# Shaping a minibinder against a glycolipid transfer protein

The target was the glycolipid transfer protein of Aureobasidium melanogenum.

Target sequence: MAAFPPGGTFFDTLKRSFTDVPVESGKIATTQFLEACESLTTLFDVLGSTAFKPVKSDMTGNIKKIRDRQLAAPVDSETLQDLVRNELATKKHTATEGLVWLNRALDFTAQALRQNLTNSGEEVSVSFRSAYGNTLSKHHSFMIKPIFSAAMSATPYRKDFYAKLGDDQARVEKELGVWLSSLENIVKILNDFLASKEAKW

Starting binder sequence: GKSLKELELEAQIEKVKALKTKAQEDFIAEATKVLKAFDDAGGRDKALKKKMKYLYKEWLKKDAFYEKEYERLEAELAAQ

Folding the sequences together gives this model.
């Protein structure tokens, strides 16, 4: 477990916070978005269980699909919306599909953490199970669901969960709320865009 | 301030949490291998489907046992 600075939190360790992802006229900057997604995956390392490996691996794989497209067509990929439009114009959809799945994982994470933050009597695993039902469950096969069920049960008990994010729980909760607000905004934008005809293949 | 009883209960709680986590990790590792084998076989192997169901049911039993032990120990600690 990495040590935080004295009085610091997990959010001080991020290479890119979702609060620092540029959103201009509803368009999301690709590079900073991918950095923020990579930073989010380190949450699963801090939780200290290999049970989260499937979740982290799913996100990392989809981040790679998007980054590979960006590297292949950098001028056409400055925003996620541009990346999607330009990829689909080439009759390919690998990165677009990767963004669909990555956004589903982000929505899952955002809903789980927001629900637990606002319901202090609820264990974290309950919040993640609720979020799973709202987001990923409808897209997972019967063979995948048991694996995610166990991963969600591997979440620490609530007091241990917040303790892993920093020594000052009130500060952790405040910084989590701020970080979540930015993540939720990005997920909302992507939900709307990816549901549109422009993002269909 | 903590009594010897409180320290012993806290140690038992940490052990139960570790056993619960280990059971979850073991299930996920084994289930991931089964999923890969299922996909490699074309996604239709009934024996691998049954194996996944068996592994999941066995994990659920262990998880429920450790959760019940966790709750019992936490209640005992709270009564101190």

All structures and outcomes here are computed predictions, and none was measured.

## Along the binder's two helices

Trial 1 combined Gln24Met in helix 1 with Trp59Phe in helix 2, and predicted binding was essentially unchanged. Gln24 had hydrogen-bonded to the backbone of target Ser153, whereas the nonpolar methionine lay against target Ala150 and Ala151. The smaller ring at 59 kept Ala150 but lost Ser153. New nonpolar contact may have offset the losses, and neither mutation was kept.

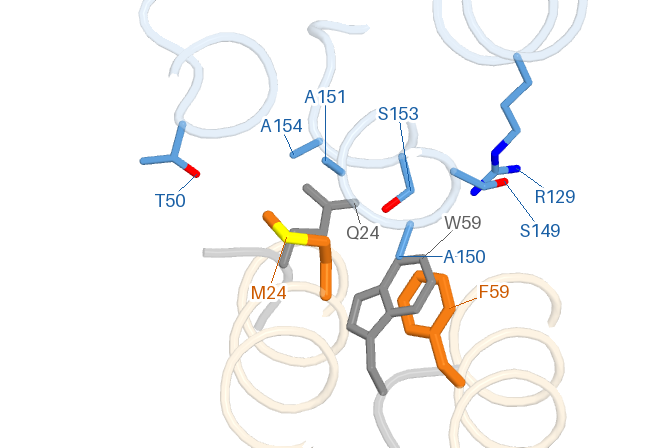
Gln24Met and Trp59Phe near target Ala150, Ala151 and Ser153, with old side chains gray, new ones orange and target residues blue. Only one of the repeated predictions is pictured each time, with dashes for its possible hydrogen bonds; a bond that most other predictions lack is treated as absent in the text.

Trial 2, Phe38Val with Tyr70Ile, ranked far lower than the starting design. Valine in helix 1 still reached target Met143, but isoleucine in helix 2 lost the tyrosine's contact with target Tyr157. Binder Lys17 also parted from target Tyr157 and Asp160. Both mutations traded a broad ring for a smaller branched side chain, so either could have been responsible, and both were dropped.

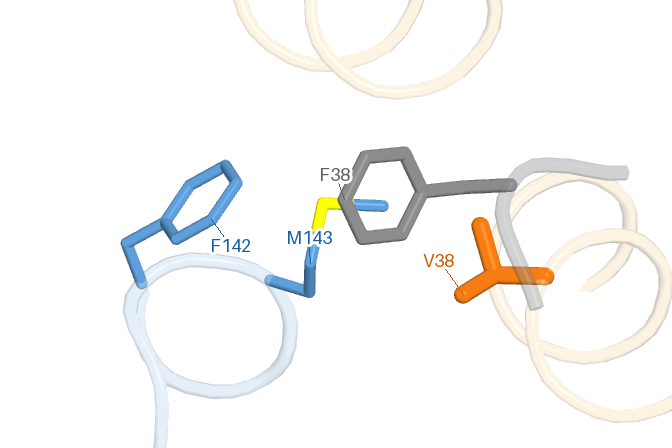
Phe38Val beside target Phe142 and Met143.

In trial 3, Gln24His, Ala31Asn and Glu67Leu were together predicted to impair binding. His24 lacked the hydrogen bond to target Ser153, and the polar Asn31 gave up alanine's contact with target Ile147. Leu67, in helix 2, still touched target Tyr157 but could not hydrogen-bond to it. The whole binder also shifted on the target, making the cause hard to locate. The starting design stayed.

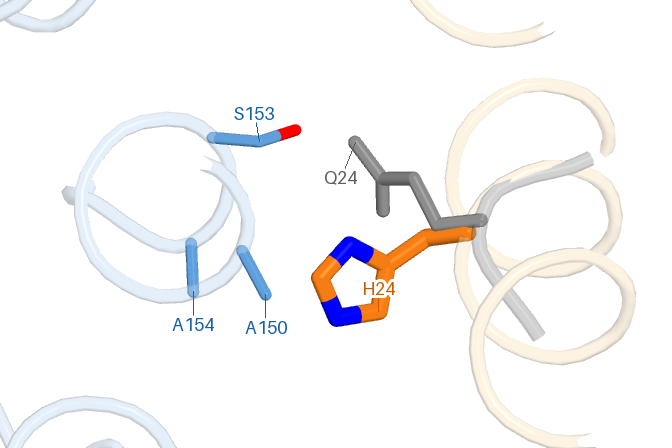
Gln24His near target Ala150, Ser153 and Ala154, with the old binder overlaid on the new pose.

Trial 4 introduced Lys17Leu and Lys49Leu, with a neutral predicted effect. Leu17, in helix 1, stayed against target Tyr157 but lost the salt bridge to target Asp160. Leu49, in helix 2, kept target Phe142 and added Met143. The salt bridge therefore seemed dispensable or replaceable, though the pair was not adopted.

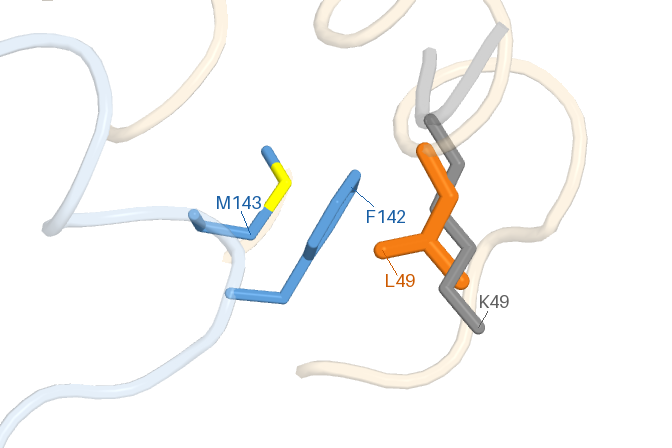
Lys49Leu beside target Phe142 and Met143.

Trial 5 paired Lys17Val with Tyr70Met and was computed to be unfavorable. The short valine reached neither target Tyr157 nor Asp160, and methionine only grazed Tyr157, where the binder's tyrosine had rested. As in trial 2, a poorer result came with thinner coverage of that target ring, suggesting that it mattered. Both mutations were discarded.

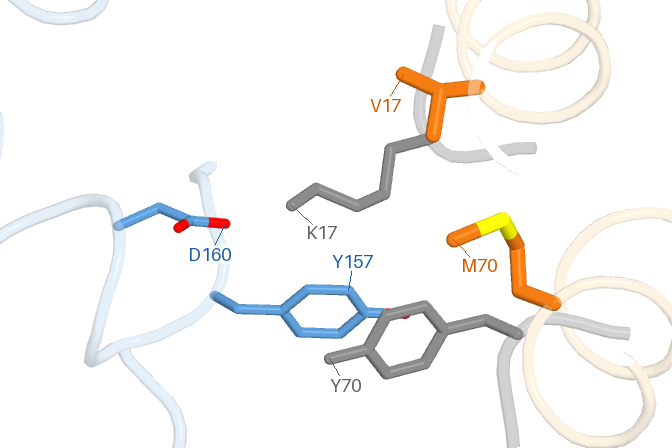
Lys17Val and Tyr70Met with target Tyr157 and Asp160.

## Around target Pro54, Phe142 and Ile147

Trial 6, Thr32Val with Lys49Glu, was predicted to improve binding and became the best design so far. Thr32, in helix 1, had brushed target Ile147, and valine also brushed target Pro54. Glu49 lay against target Phe142 just as lysine had. Exchanging a hydroxyl for a methyl may have suited the nonpolar surroundings, or the charge reversal may have helped, but these small contact changes did not explain the gain.

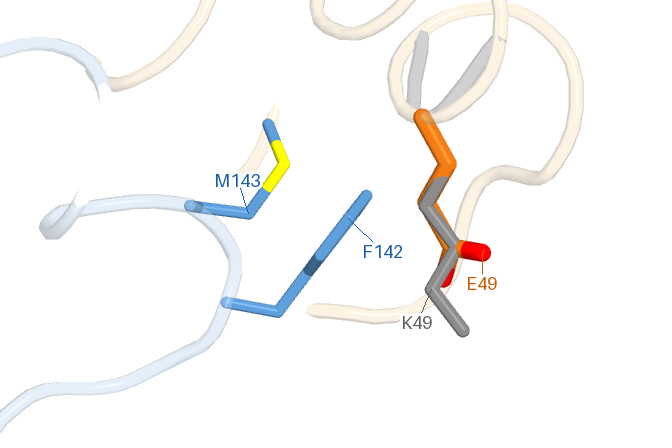
Lys49Glu next to target Phe142 and Met143.

Trial 7 added Ala31Tyr and the reversion Val32Thr to that design, and the predicted effect was negative. Tyrosine kept alanine's contact with target Ile147, reached Pro146 and hydrogen-bonded to the Met143 backbone, while Thr32 settled against Ile147. However, binder Leu35 lost Ile147 and binder Met52 lost Pro146. The large ring may have won its contacts at its neighbors' expense. Neither mutation was retained.

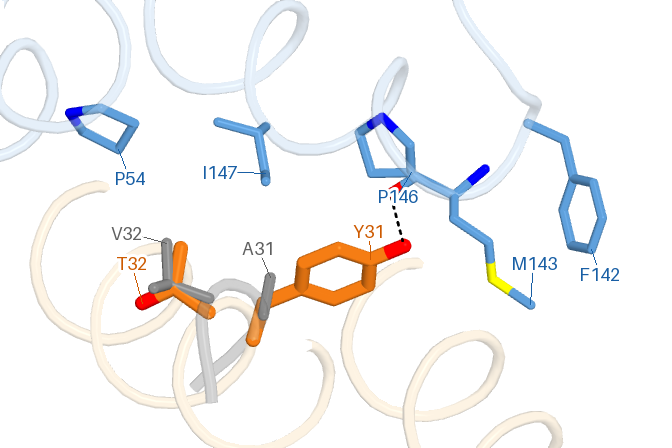
Ala31Tyr and Val32Thr among target Pro54, Met143, Pro146 and Ile147.

In trial 8, Lys17Ile, Ile28Val and Trp59Tyr were predicted to stabilize the complex, and all three were carried forward. Ile17 held target Tyr157 without the salt bridge to Asp160. Val28, in helix 1, kept target Ala51 and Pro54 but released Ala150 and Ala151, while Tyr59 kept Ala150 and released Ser153. A salt bridge from binder Glu74 to target Lys159 also disappeared. These losses offered no clear reason for the improvement.

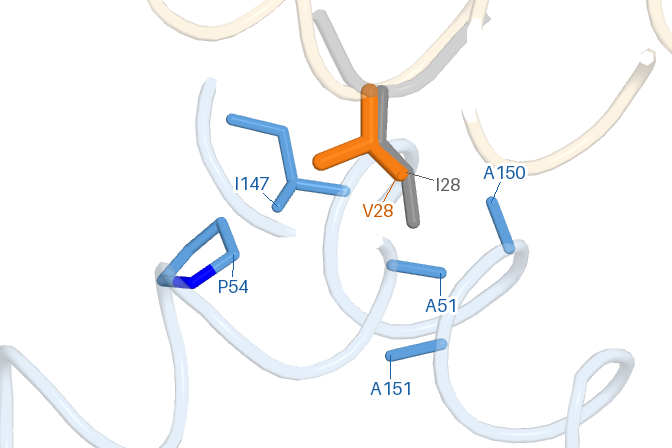
Ile28Val with target Ala51, Pro54, Ala150 and Ala151.

Trial 9 made Thr21Val, Val28Ile and Tyr56Phe, and ranked about level with the best design so far, which stayed in place. Binder position 21 only skimmed target Ser49 with either side chain. The longer Ile28 regained target Ala150 and Ala151. Phe56, in helix 2, kept its ring against target Pro146 and Ser149 but had no hydroxyl to bond with the serine. These changes may have cancelled out, or each may have mattered little.

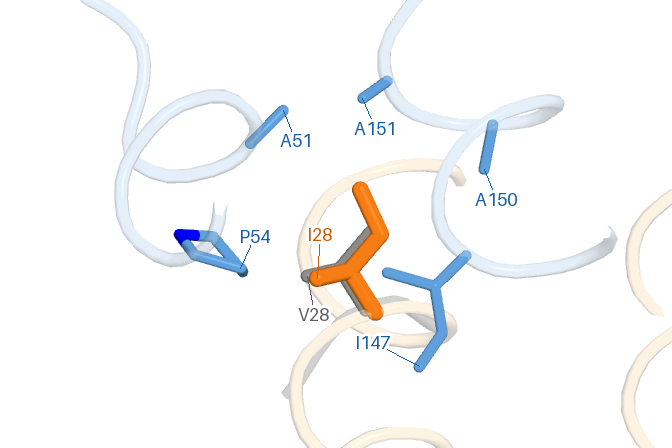
Val28Ile among target Ala51, Pro54, Ala150 and Ala151.

Trial 10 combined Ala31Tyr and Val32Thr with Phe38Tyr, leaving predicted binding much the same. Tyr31 again bonded to the backbone of target Met143, and binder Leu35 and Met52 again lost contacts. Thr32 kept target Pro54 and added Ile147, while Tyr38 covered Met143 as phenylalanine had. Tyrosine at 31 was thus tolerated in this setting, but the set brought no advantage and was left behind.

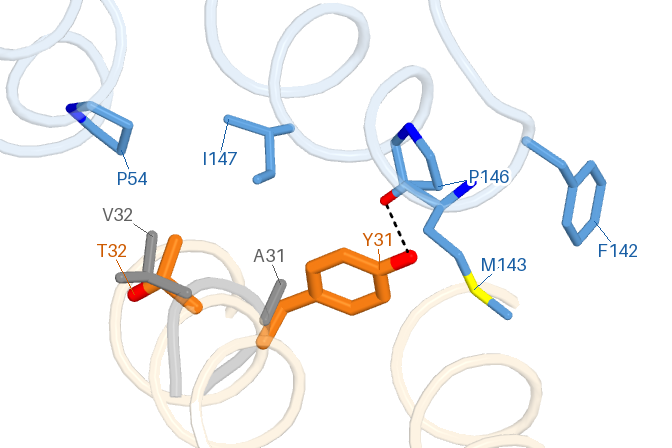
Ala31Tyr and Val32Thr near target Pro54, Met143, Pro146 and Ile147.

## The alanine-rich center of the target site

Trial 11, Thr21Val with Tyr59Trp, was computed to be neutral and was not kept. Val21 remained at the fringe of target Ser49. The larger tryptophan spread beyond target Ala150 to Ser149 and Ser153, while binder Val32 lost target Pro54. Together with trial 1, this suggested that position 59 accepted aromatic rings of different sizes.

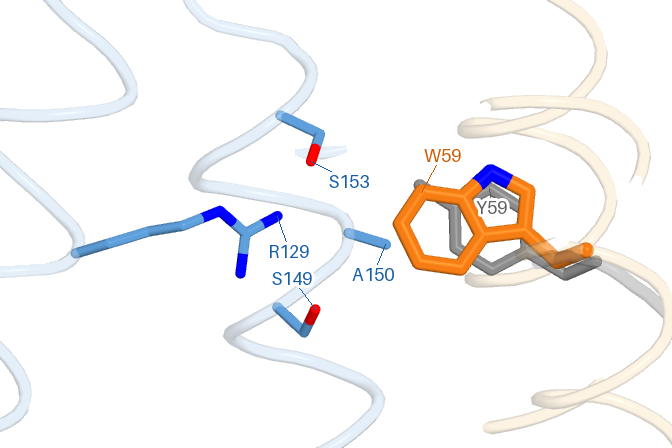
Tyr59Trp with target Arg129, Ser149, Ala150 and Ser153.

In trial 12, Gln24Tyr and Glu25Leu were predicted to destabilize the complex. Tyr24 exchanged the hydrogen bond to target Ser153 for bonds to the backbone of Thr50 and Ala51, and covered the nearby alanines. Leu25 still touched target Thr50 but lost glutamate's hydrogen bonds to Ser49 and the Thr50 backbone. Binder Val28 and Val32 both lost target Pro54, and Val28 also lost Ala51. Crowding by the ring or loss of the glutamate could have explained the result, and both mutations were dropped.

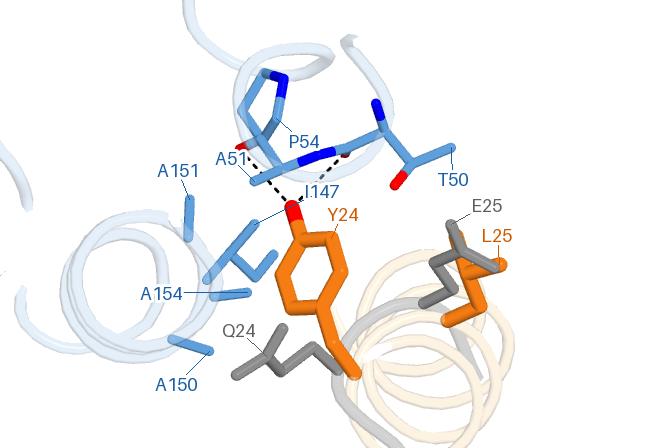
Gln24Tyr and Glu25Leu near target Thr50, Ala51, Pro54, Ala150 and Ala154.

Trial 13 paired Val28Ile with Glu74Met and made little predicted difference. Isoleucine again reached target Ala150 and Ala151, but binder Val32 lost target Pro54 and binder Met52 lost target Pro146. Position 74, in helix 2, had no lasting target contact before or after. As in trial 9, wider contact at 28 came without a higher rank, and the best design so far was unchanged.

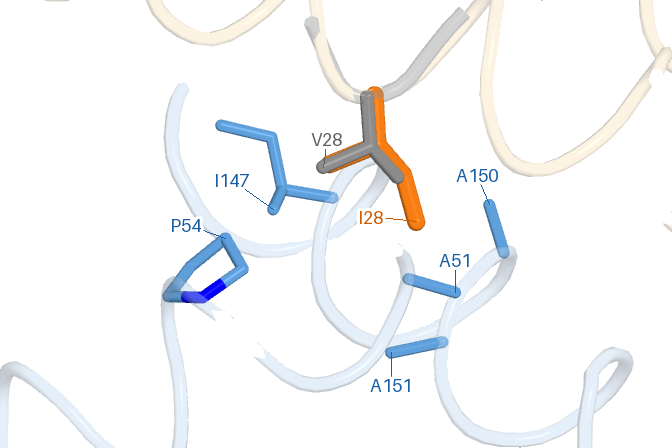
Val28Ile beside target Ala51, Pro54, Ile147, Ala150 and Ala151.

Trial 14 introduced Gln24Ala, Phe38Leu and Lys46Pro, and the ranking hardly moved. Ala24 touched target Ala150 in place of Ser153 and Ala154, giving up glutamine's hydrogen bond. Leu38 preserved the contact with target Met143, and position 46 in helix 2 stayed clear of the target. Neither the glutamine nor a ring at 38 appeared essential, although none of these mutations was adopted.

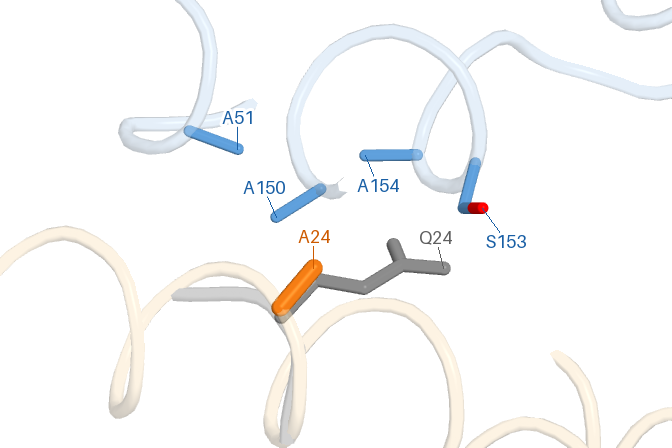
Gln24Ala with target Ala51, Ala150, Ser153 and Ala154.

Trial 15, Gln24Ser with Arg44Lys, ranked slightly higher, and both mutations were kept. The short serine hydrogen-bonded to the backbone of target Ala150 instead of Ser153, and binder Glu25 gained contact with target Ala51. Position 44, in the binder's loop, engaged the target with neither side chain. Serine was therefore the likelier source of the small gain, but it was never tested alone.

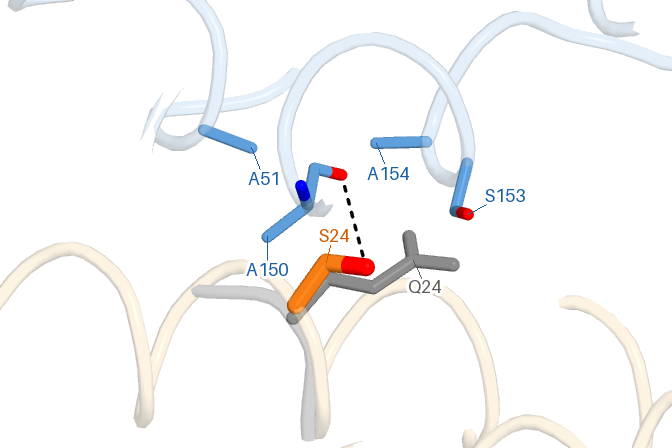
Gln24Ser with target Ala51, Ala150, Ser153 and Ala154.

## The interface as a whole

The design from trial 15 was the best overall and ranked far higher than the start. It carried Lys17Ile, Gln24Ser, Ile28Val, Thr32Val, Arg44Lys, Lys49Glu and Trp59Tyr.

Final binder sequence: GKSLKELELEAQIEKVIALKTKASEDFVAEAVKVLKAFDDAGGKDKALEKKMKYLYKEYLKKDAFYEKEYERLEAELAAQ

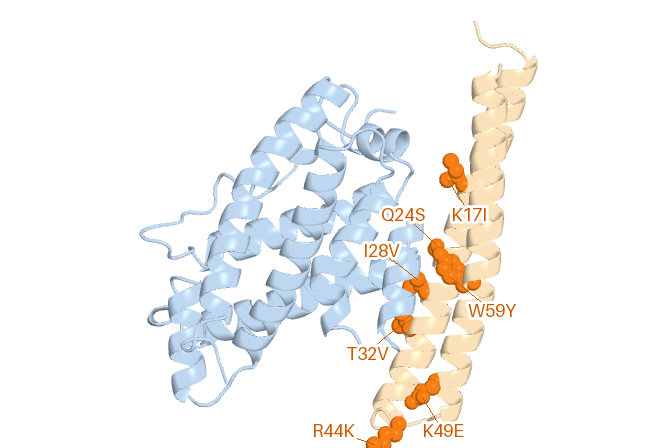
The final complex, with the target pale blue, the binder pale orange and the side chains that differ from the start as orange spheres.

The predictions favor a binder that covers the target's nonpolar stretch from Met143 to Ala150, here with binder Phe27, Ala31, Leu35, Phe38 and Met52 and aromatic rings at 56 and 59. Positions 27, 35 and 52 were never varied, so their role rests on contacts alone. Valine or isoleucine at binder 28 and valine at 32 suit the surface around target Pro54.

Target Tyr157 appears best served by binder Tyr70 and Glu67, with a side chain at 17 long enough to reach it, such as isoleucine. At the center, the predictions lean toward a small hydrogen-bonding residue at binder 24, and glutamate at 25 to meet target Ser49 and Thr50. As far as combined mutations can show, the changes to avoid are those that uncover Tyr157 or add bulk at binder 24 or 31 that displaces neighboring contacts.